Scientist: How does a small helical protein grip a site crowded with arginines and lysines, with a few acidic and nonpolar side chains among them? That is the problem posed by this RNA 2',3'-cyclic phosphodiesterase from the Terrabacteria group.

The target sequence is: MKRNHYFIAVPLTAEAKHAIARFAADAAPSLPFRTWVHEQDYHITLVFLGDVPPEKMGPLWEAVSAAASRYAPFSLALAGLGTFGERTAPRIFWQGVKAEKTLDALRRDVYEACLRLGFSLDRRPFAPHITIARKWRGAAPLQPEALRSLPAASAVFSVPEIVLYRTNMEQTPKYEAIASFPLLGARAGQSG

The starting minibinder, 89 residues long, is: MSEDEDYTEKEVELALDYVDFLIQQVAYEQGLGYDADDFDFEKVRKEAERRYKSGEFSEKFYKLFLKALEKARKEEEKLKEKRKKRKKR

Folding the sequences together gives this model.
Amino acid sequence: MKRNHYFIAVPLTAEAKHAIARFAADAAPSLPFRTWVHEQDYHITLVFLGDVPPEKMGPLWEAVSAAASRYAPFSLALAGLGTFGERTAPRIFWQGVKAEKTLDALRRDVYEACLRLGFSLDRRPFAPHITIARKWRGAAPLQPEALRSLPAASAVFSVPEIVLYRTNMEQTPKYEAIASFPLLGARAGQSG
Amino acid sequence: MSEDEDYTEKEVELALDYVDFLIQQVAYEQGLGYDADDFDFEKVRKEAERRYKSGEFSEKFYKLFLKALEKARKEEEKLKEKRKKRKKR
């Protein structure tokens, strides 16, 4: 039986994806990473689930929908660049976002719901990021100033939903939206 | 790279991507996250074997995956050795 890998994530708007893709195209000649993420695959992972047994799909859907429905849509702003892994030969090059309390709370609720369903999850603190490229392949070490000299992507984008994605490694783009979970909470300050 | 078989550029790129992907999956399942320096390559190899036995990986791709995985393992060991030498003076 073929296993699919699933994760729950914040999707980006087309405009934010394009802003990141333009940055990536400008940066790639000077940053030899082996794999650059396709523009359509940019996202912010909330929870990586891996394999999802069929009997857990219904409960997963219900729990994630309930969590999402408690939050109003919010905005995120692109901010900062970073790496994960060995600093001089990183495994991940990423685009950051400005700290946002609703994102943190939403992620916590989704994470805890998935734990209660029995998934094995990353125990480290949430570090929201958008992966741009993977696996440094440069002959020379990555220099810290190389990242600081890059013209950063700039965008503010709305988050009206979170999405359950399935990964197909044999396609590009590789992430398929399986389900969407709208944020349905009441917006603060609306009166009338 | 020992080339007992002909591989297209796309096949090689897919194998390298798959190695990185499975390393990340195994790291997450162990609670290590993205910035872990100490990956369990044996668990990655076992996951690849499972995918081969299930028919998800062809025999040809499985052989290529194992070569790419061993290359990744050797690169990781070299990075660990450099870190230890810098700390020792």

Colleague: Every statement about binding comes from a prediction, and the structures too are computed, not measured. In the starting model, the binder's first helix lies against target residues including His5, Arg34 and Phe48. The following loop reaches target Phe84 and Arg124, the second helix meets target Arg3, and the third pairs charges with target Glu86, Arg91 and Lys135.

Scientist: Which way does binding move with L22K, in the binder's first helix?

Colleague: Downward: predicted binding deteriorates. Binder Leu22 only grazes target His5, and with lysine there the complex cannot be modelled reliably. The leucine may support the binder's own fold, or added positive charge may suit this basic site poorly. Leu22 stays.

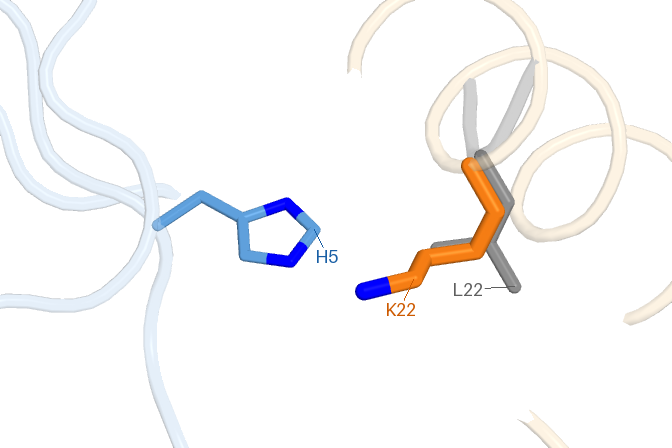
L22K is shown near target His5, with the old side chain gray, the new one orange and the target's residues blue. Only one of the repeated predictions is pictured each time, with dashes for its possible hydrogen bonds; the description keeps to bonds found in a majority of the models.

Scientist: How does E76M, in the third helix, alter the interaction?

Colleague: It leaves the predicted interaction essentially unaltered. Binder Glu76 forms a salt bridge with target Arg91, which methionine hardly reaches. Binder Asp20 and Phe39 also lose hold of that arginine, so the contacts don't explain the tolerance. The change is not kept.

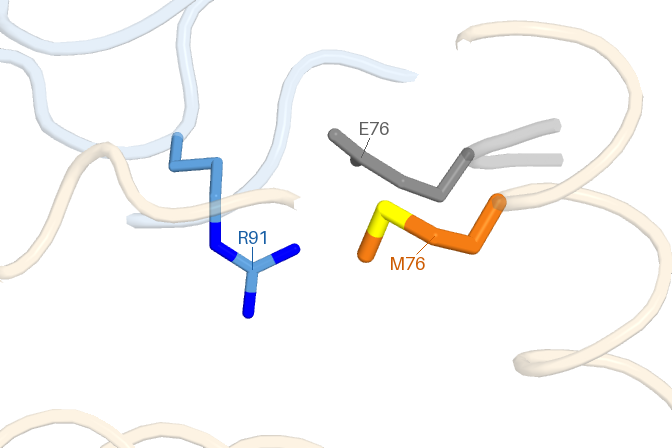
E76M is shown beside target Arg91.

Scientist: How does R83K, further along that helix, compare with the best design so far?

Colleague: It probably matches it, so the starting design stands. Binder Arg83 pairs with target Glu86, while the shorter lysine only brushes it. New packing of binder Leu14 against target Met169 and Glu170 may compensate.

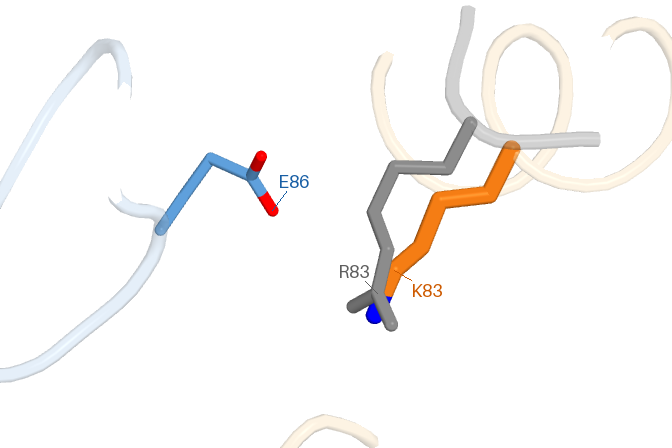
R83K is shown beside target Glu86.

Scientist: Does E29D, in the first helix, make the binder weaker or stronger?

Colleague: Neither; predicted binding is about the same, and Glu29 stays. This binder glutamate only skims target Arg3 and Ser120, and aspartate makes no lasting contact, so there seems little to lose. The salt bridge from binder Asp20 to target Arg91 also goes, without evident cost.

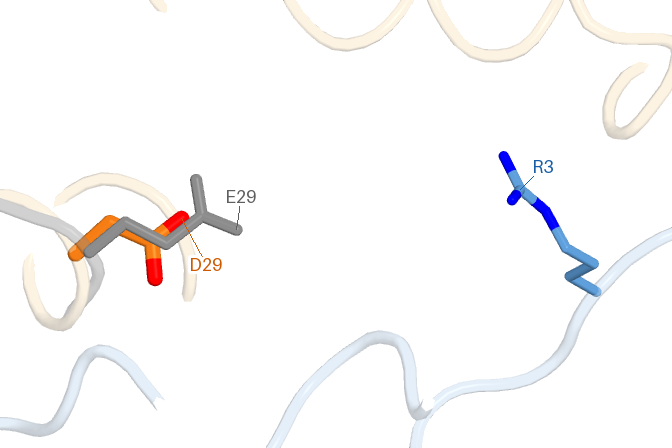
E29D is shown near target Arg3.

Scientist: What do D17M and D37I together do to the stability of the complex?

Colleague: The association is predicted to become less stable, and both are dropped. Binder Asp17, in the first helix, forms a salt bridge with target Arg34 and a hydrogen bond to target Thr35, while binder Asp37, in the loop, sits near the like-charged target Glu86. The variant has no dependable placement on the target. Losing the polar contacts of Asp17 is a plausible cause, but the two changes cannot be separated.

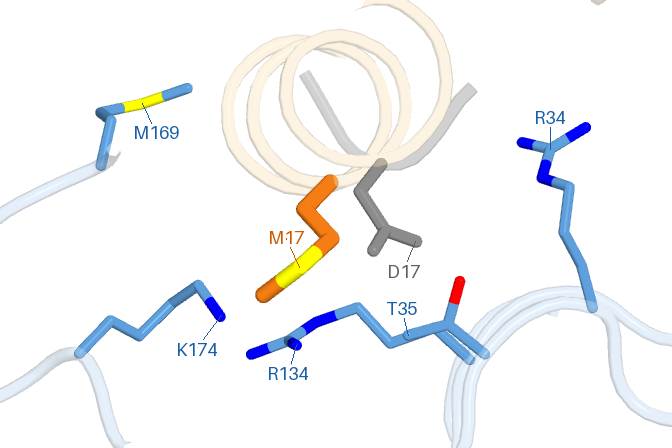
D17M is shown with target Arg34, Thr35, Arg134, Met169 and Lys174.

Scientist: Is Q25T, in the first helix, worth making?

Colleague: Not for binding; no change is expected, and it is set aside. Binder Gln25 rests against target His5 and hydrogen-bonds to it. Threonine gives up the bond but touches both His5 and target Phe48, possibly an even trade. Binder Asp20 and Arg50 also lose contacts with target Arg91 and Arg3, respectively.

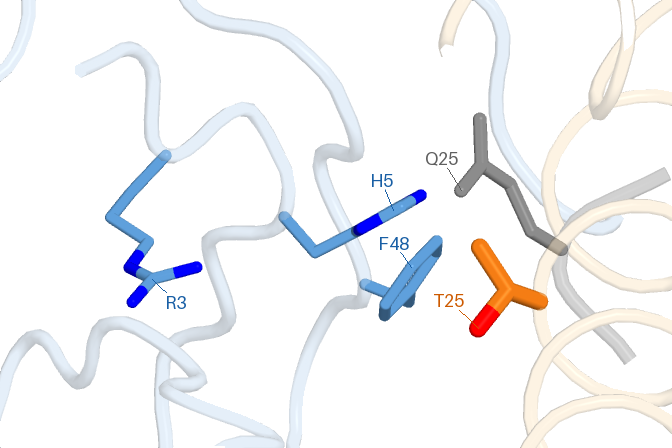
Q25T is shown with target Arg3, His5 and Phe48.

Scientist: In which direction does L79K, in the third helix, take binding?

Colleague: No shift is predicted either way. Binder Leu79 lies against target Glu86, whereas lysine sits near the positive target Arg91 and Lys135, and binder Asp20 again parts from Arg91. That looks unfavorable, though an exposed, flexible lysine may soften the repulsion. Leu79 stays.

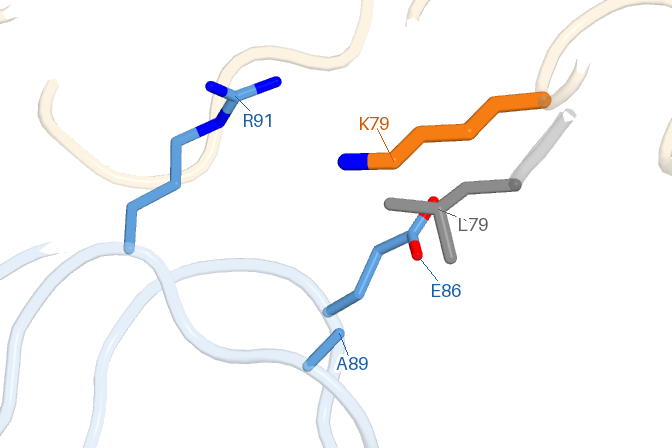
L79K is shown with target Glu86, Ala89 and Arg91.

Scientist: What does Q24E, in the first helix, do to the interaction?

Colleague: The predicted interaction is diminished. Binder Gln24 lightly touches target Ile92 and Arg134. An acid might seem suited to that arginine, but the variant yields no trustworthy bound structure, so contacts offer no explanation. The starting design remains the best so far.

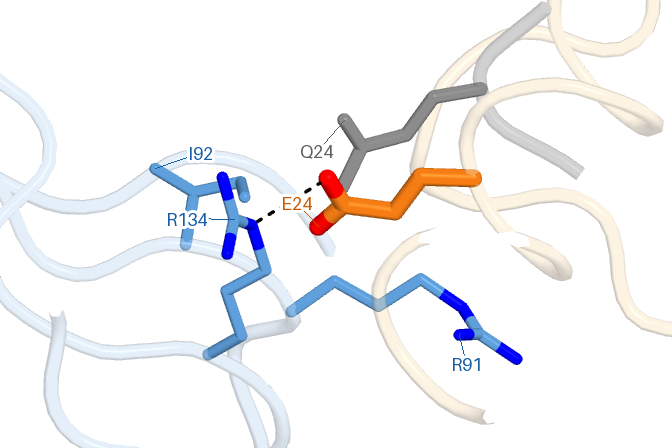
Q24E is shown with target Arg91, Ile92 and Arg134.

Scientist: How does Q25V measure up against that design?

Colleague: It probably outperforms it, and it is carried forward. Valine exchanges glutamine's hydrogen bond for packing against target His5 and Phe48. The backbone of binder Ala36 gains a hydrogen bond to target Arg91, while binder Asp20 loses its bridge there. Threonine has a similar shape and reaches the same rings without a gain, which suggests that this aromatic patch prefers a fully nonpolar partner.

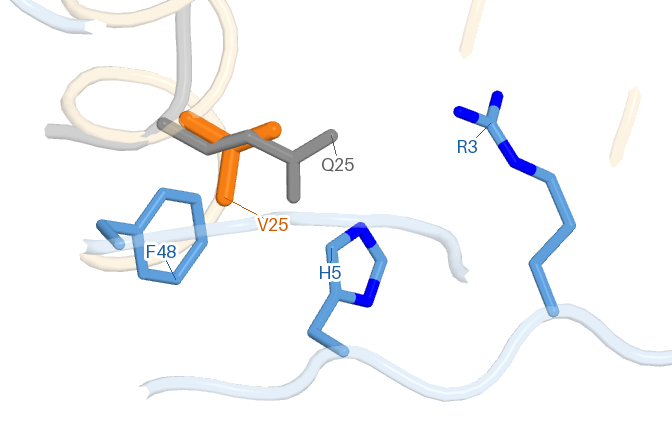
Q25V is shown with target Arg3, His5 and Phe48.

Scientist: Does R51T, in the second helix, weaken or strengthen binding?

Colleague: It is predicted to weaken it. Binder Arg51 hydrogen-bonds to target His5, despite lying near the positive target Arg3. Threonine instead meets target Met169, and the binder shifts. Binder Asp17 leaves target Arg34 and Thr35 for Lys174, and binder Glu75 loses target Lys135. The long arginine may help set the binder's position, and it stays.

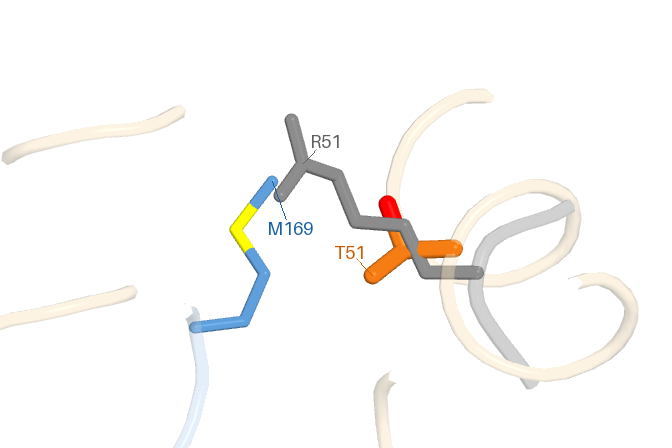
R51T is shown near target Met169, with the old binder laid onto the new pose.

Scientist: Does L16Q, in the first helix, affect how stable the association is?

Colleague: Yes, the modelled association becomes less stable, so Leu16 is retained. Both side chains lie against target Arg34, so the contacts alone don't explain it. Leucine may be the better partner for the hydrocarbon part of the arginine.

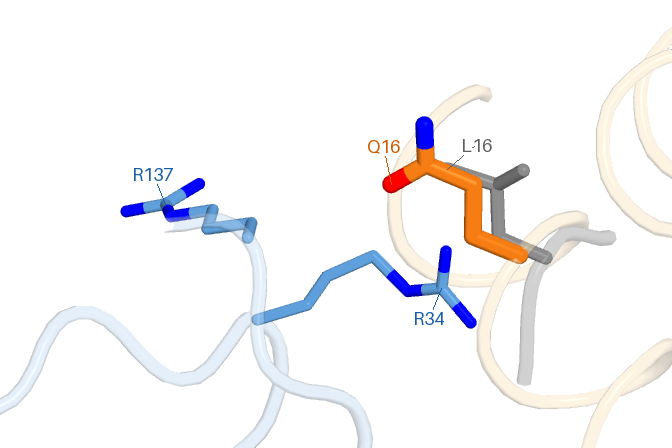
L16Q is shown with target Arg34 and Arg137.

Scientist: What about A72D, in the third helix? Is it worth it?

Colleague: Probably, yes. A gain in binding is predicted. Binder Ala72 scarcely reaches target Lys135, while aspartate forms salt bridges with target Arg34 and Lys135, a likely source of the gain. Binder Asp17 moves from target Arg34 and Thr35 to Lys174. Binder Asp20 and Leu79 gain packing with target Arg134 and Ala89, respectively, though binder Val25 slips off target Phe48. A72D joins Q25V.

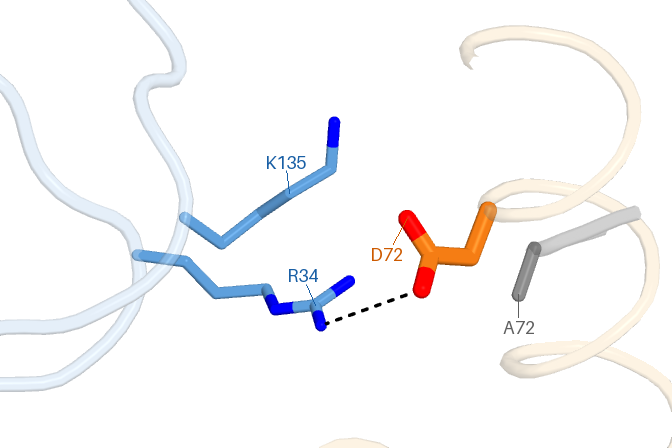
A72D is shown with target Arg34 and Lys135.

Scientist: Which way does binding go with Q24E and the loop change A36M together?

Colleague: Upward: predicted binding improves, and both are kept. Binder Glu24 turns glutamine's faint contact with target Arg134 into a salt bridge, and binder Met36 lies against target Arg91, where alanine has no persistent contact in the preceding design. Binder Glu29 and Phe39 lose contacts with target Arg3 and Arg91, respectively. Q24E alone does worse in the starting design, but the background now differs too, so neither change can take sole credit.

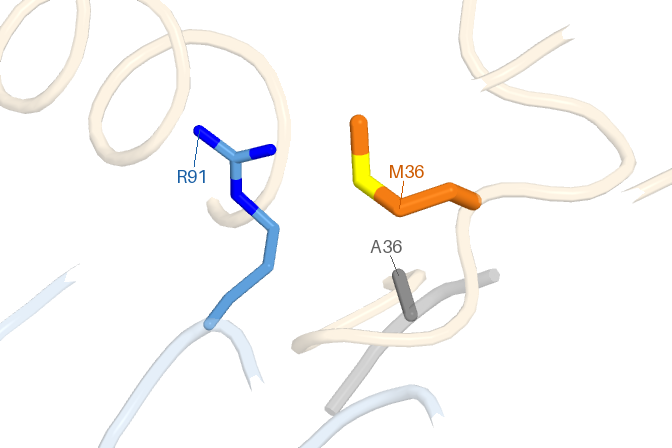
A36M is shown beside target Arg91, with the old binder laid onto the new pose.

Scientist: How does S54E, in the second helix, alter the interaction?

Colleague: The computed interaction is much the same, so Ser54 stays. This binder serine just brushes target Met1, and glutamate finds no steady partner. Extra negative charge apparently does little without one.

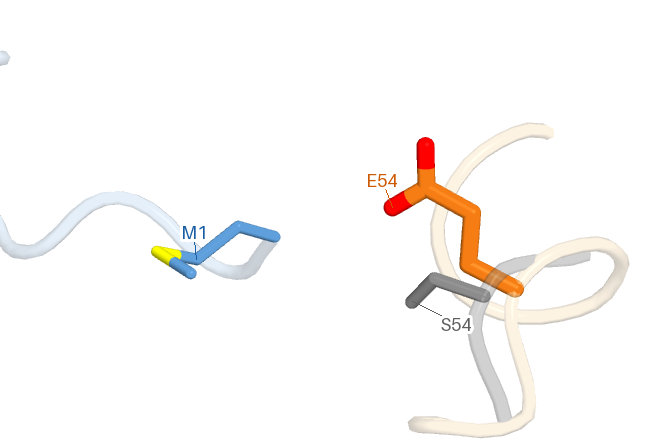
S54E is shown near target Met1.

Scientist: How does D72V compare with the best design so far?

Colleague: It is predicted to underperform it by a wide margin. Binder Asp72 by now bridges target Arg34 and Arg91, and valine makes only glancing contact with them. Binder Asp20 also loses its packing on target Arg134. With both alanine and valine inferior here, the negative charge is probably what matters. Asp72 stays.

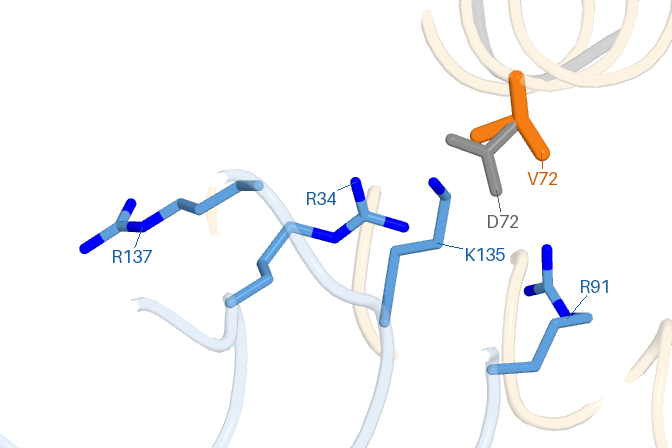
D72V is shown with target Arg34, Arg91, Lys135 and Arg137.

Scientist: Does F39I, in the loop, make a weaker or a stronger binder?

Colleague: A stronger one is predicted, and the change is carried forward. Binder Phe39 no longer has a consistent target contact, whereas isoleucine packs against target Arg91, perhaps because its smaller, branched shape fits better. Binder Leu14 gains target Met169 and Glu170, and binder Phe21 moves from target Thr167 to Phe48, so the benefit may be spread out. It comes despite binder Asp20 losing target Arg91 and binder Val25 losing target His5.

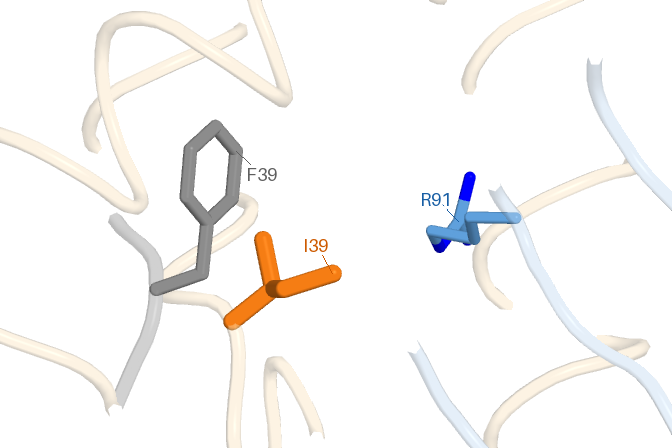
F39I is shown beside target Arg91.

Scientist: Does R50E, in the second helix, change the stability of the association?

Colleague: No, predicted stability is about the same, and Arg50 stays. Reversing this binder charge removes a likely repulsion from target Arg3, but glutamate hardly touches that arginine and forms no salt bridge. Binder Arg51 settles against it, without a net gain.

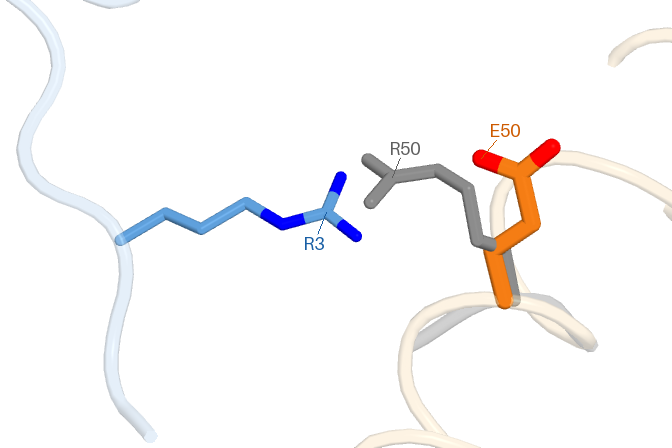
R50E is shown near target Arg3.

Scientist: Would M36E, in the loop, be worthwhile?

Colleague: Probably not; binding is predicted to fall. Binder Met36 nestles against target Gly85 and Arg91, while glutamate only skims target Arg91 and Arg124. Binder Leu14 loses target Met169 and Glu170, and binder Phe21 returns from target Phe48 to Thr167, though binder Val25 regains target His5. Packing seems more useful here than a charge that fails to pair, so Met36 stays.

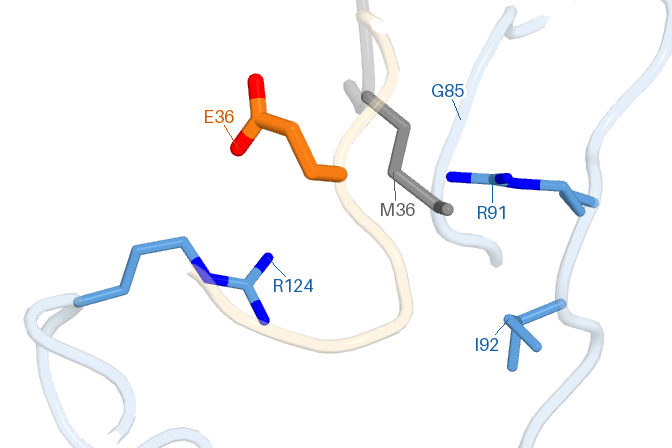
M36E is shown with target Gly85, Arg91, Ile92 and Arg124.

Scientist: Which design is best overall?

Colleague: The one with Q24E, Q25V, A36M, F39I and A72D. It is predicted to bind far better than the start, and its interface is modelled with confidence.

Its sequence is: MSEDEDYTEKEVELALDYVDFLIEVVAYEQGLGYDMDDIDFEKVRKEAERRYKSGEFSEKFYKLFLKALEKDRKEEEKLKEKRKKRKKR

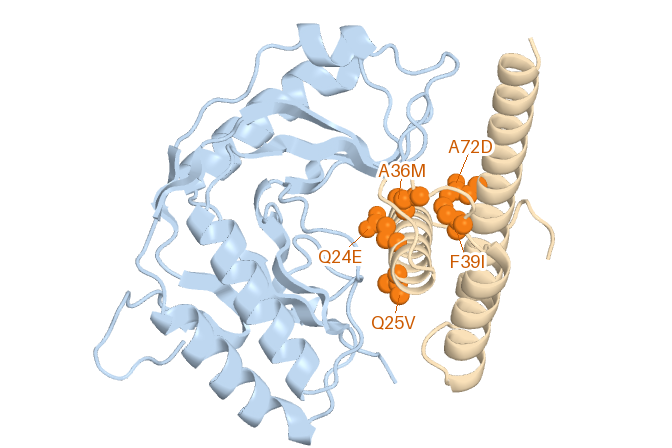
The whole final complex is shown with the target pale blue, the binder pale orange and the side chains that differ from the start as orange spheres.

Scientist: So what does this target want from a binder?

Colleague: The predictions favor acids placed where they can pair directly with its basic side chains. The clearest case is binder Asp72, between target Arg34 and Arg91. In the final model, binder Asp17, Asp20 and Glu24 also pair with target Lys174, Arg34 and Arg134, respectively, though their individual benefits are unproven and Glu24 is favored only in company with other changes.

They also favor nonpolar packing, even against arginines: binder Leu16 on target Arg34, and binder Met36 and Ile39 on target Arg91. Binder Val25 suits the aromatic patch at target Phe48, alongside binder Phe21, and the long binder Arg51 supplies a hydrogen bond to target His5.

The predictions argue against removing the charge at binder position 72, or putting glutamine at 16, lysine at 22, glutamate at 36 or threonine at 51. The changes tried at binder positions 29, 50, 54, 76, 79 and 83 make little difference. Where a charge sits appears to matter more than how acidic the binder is overall.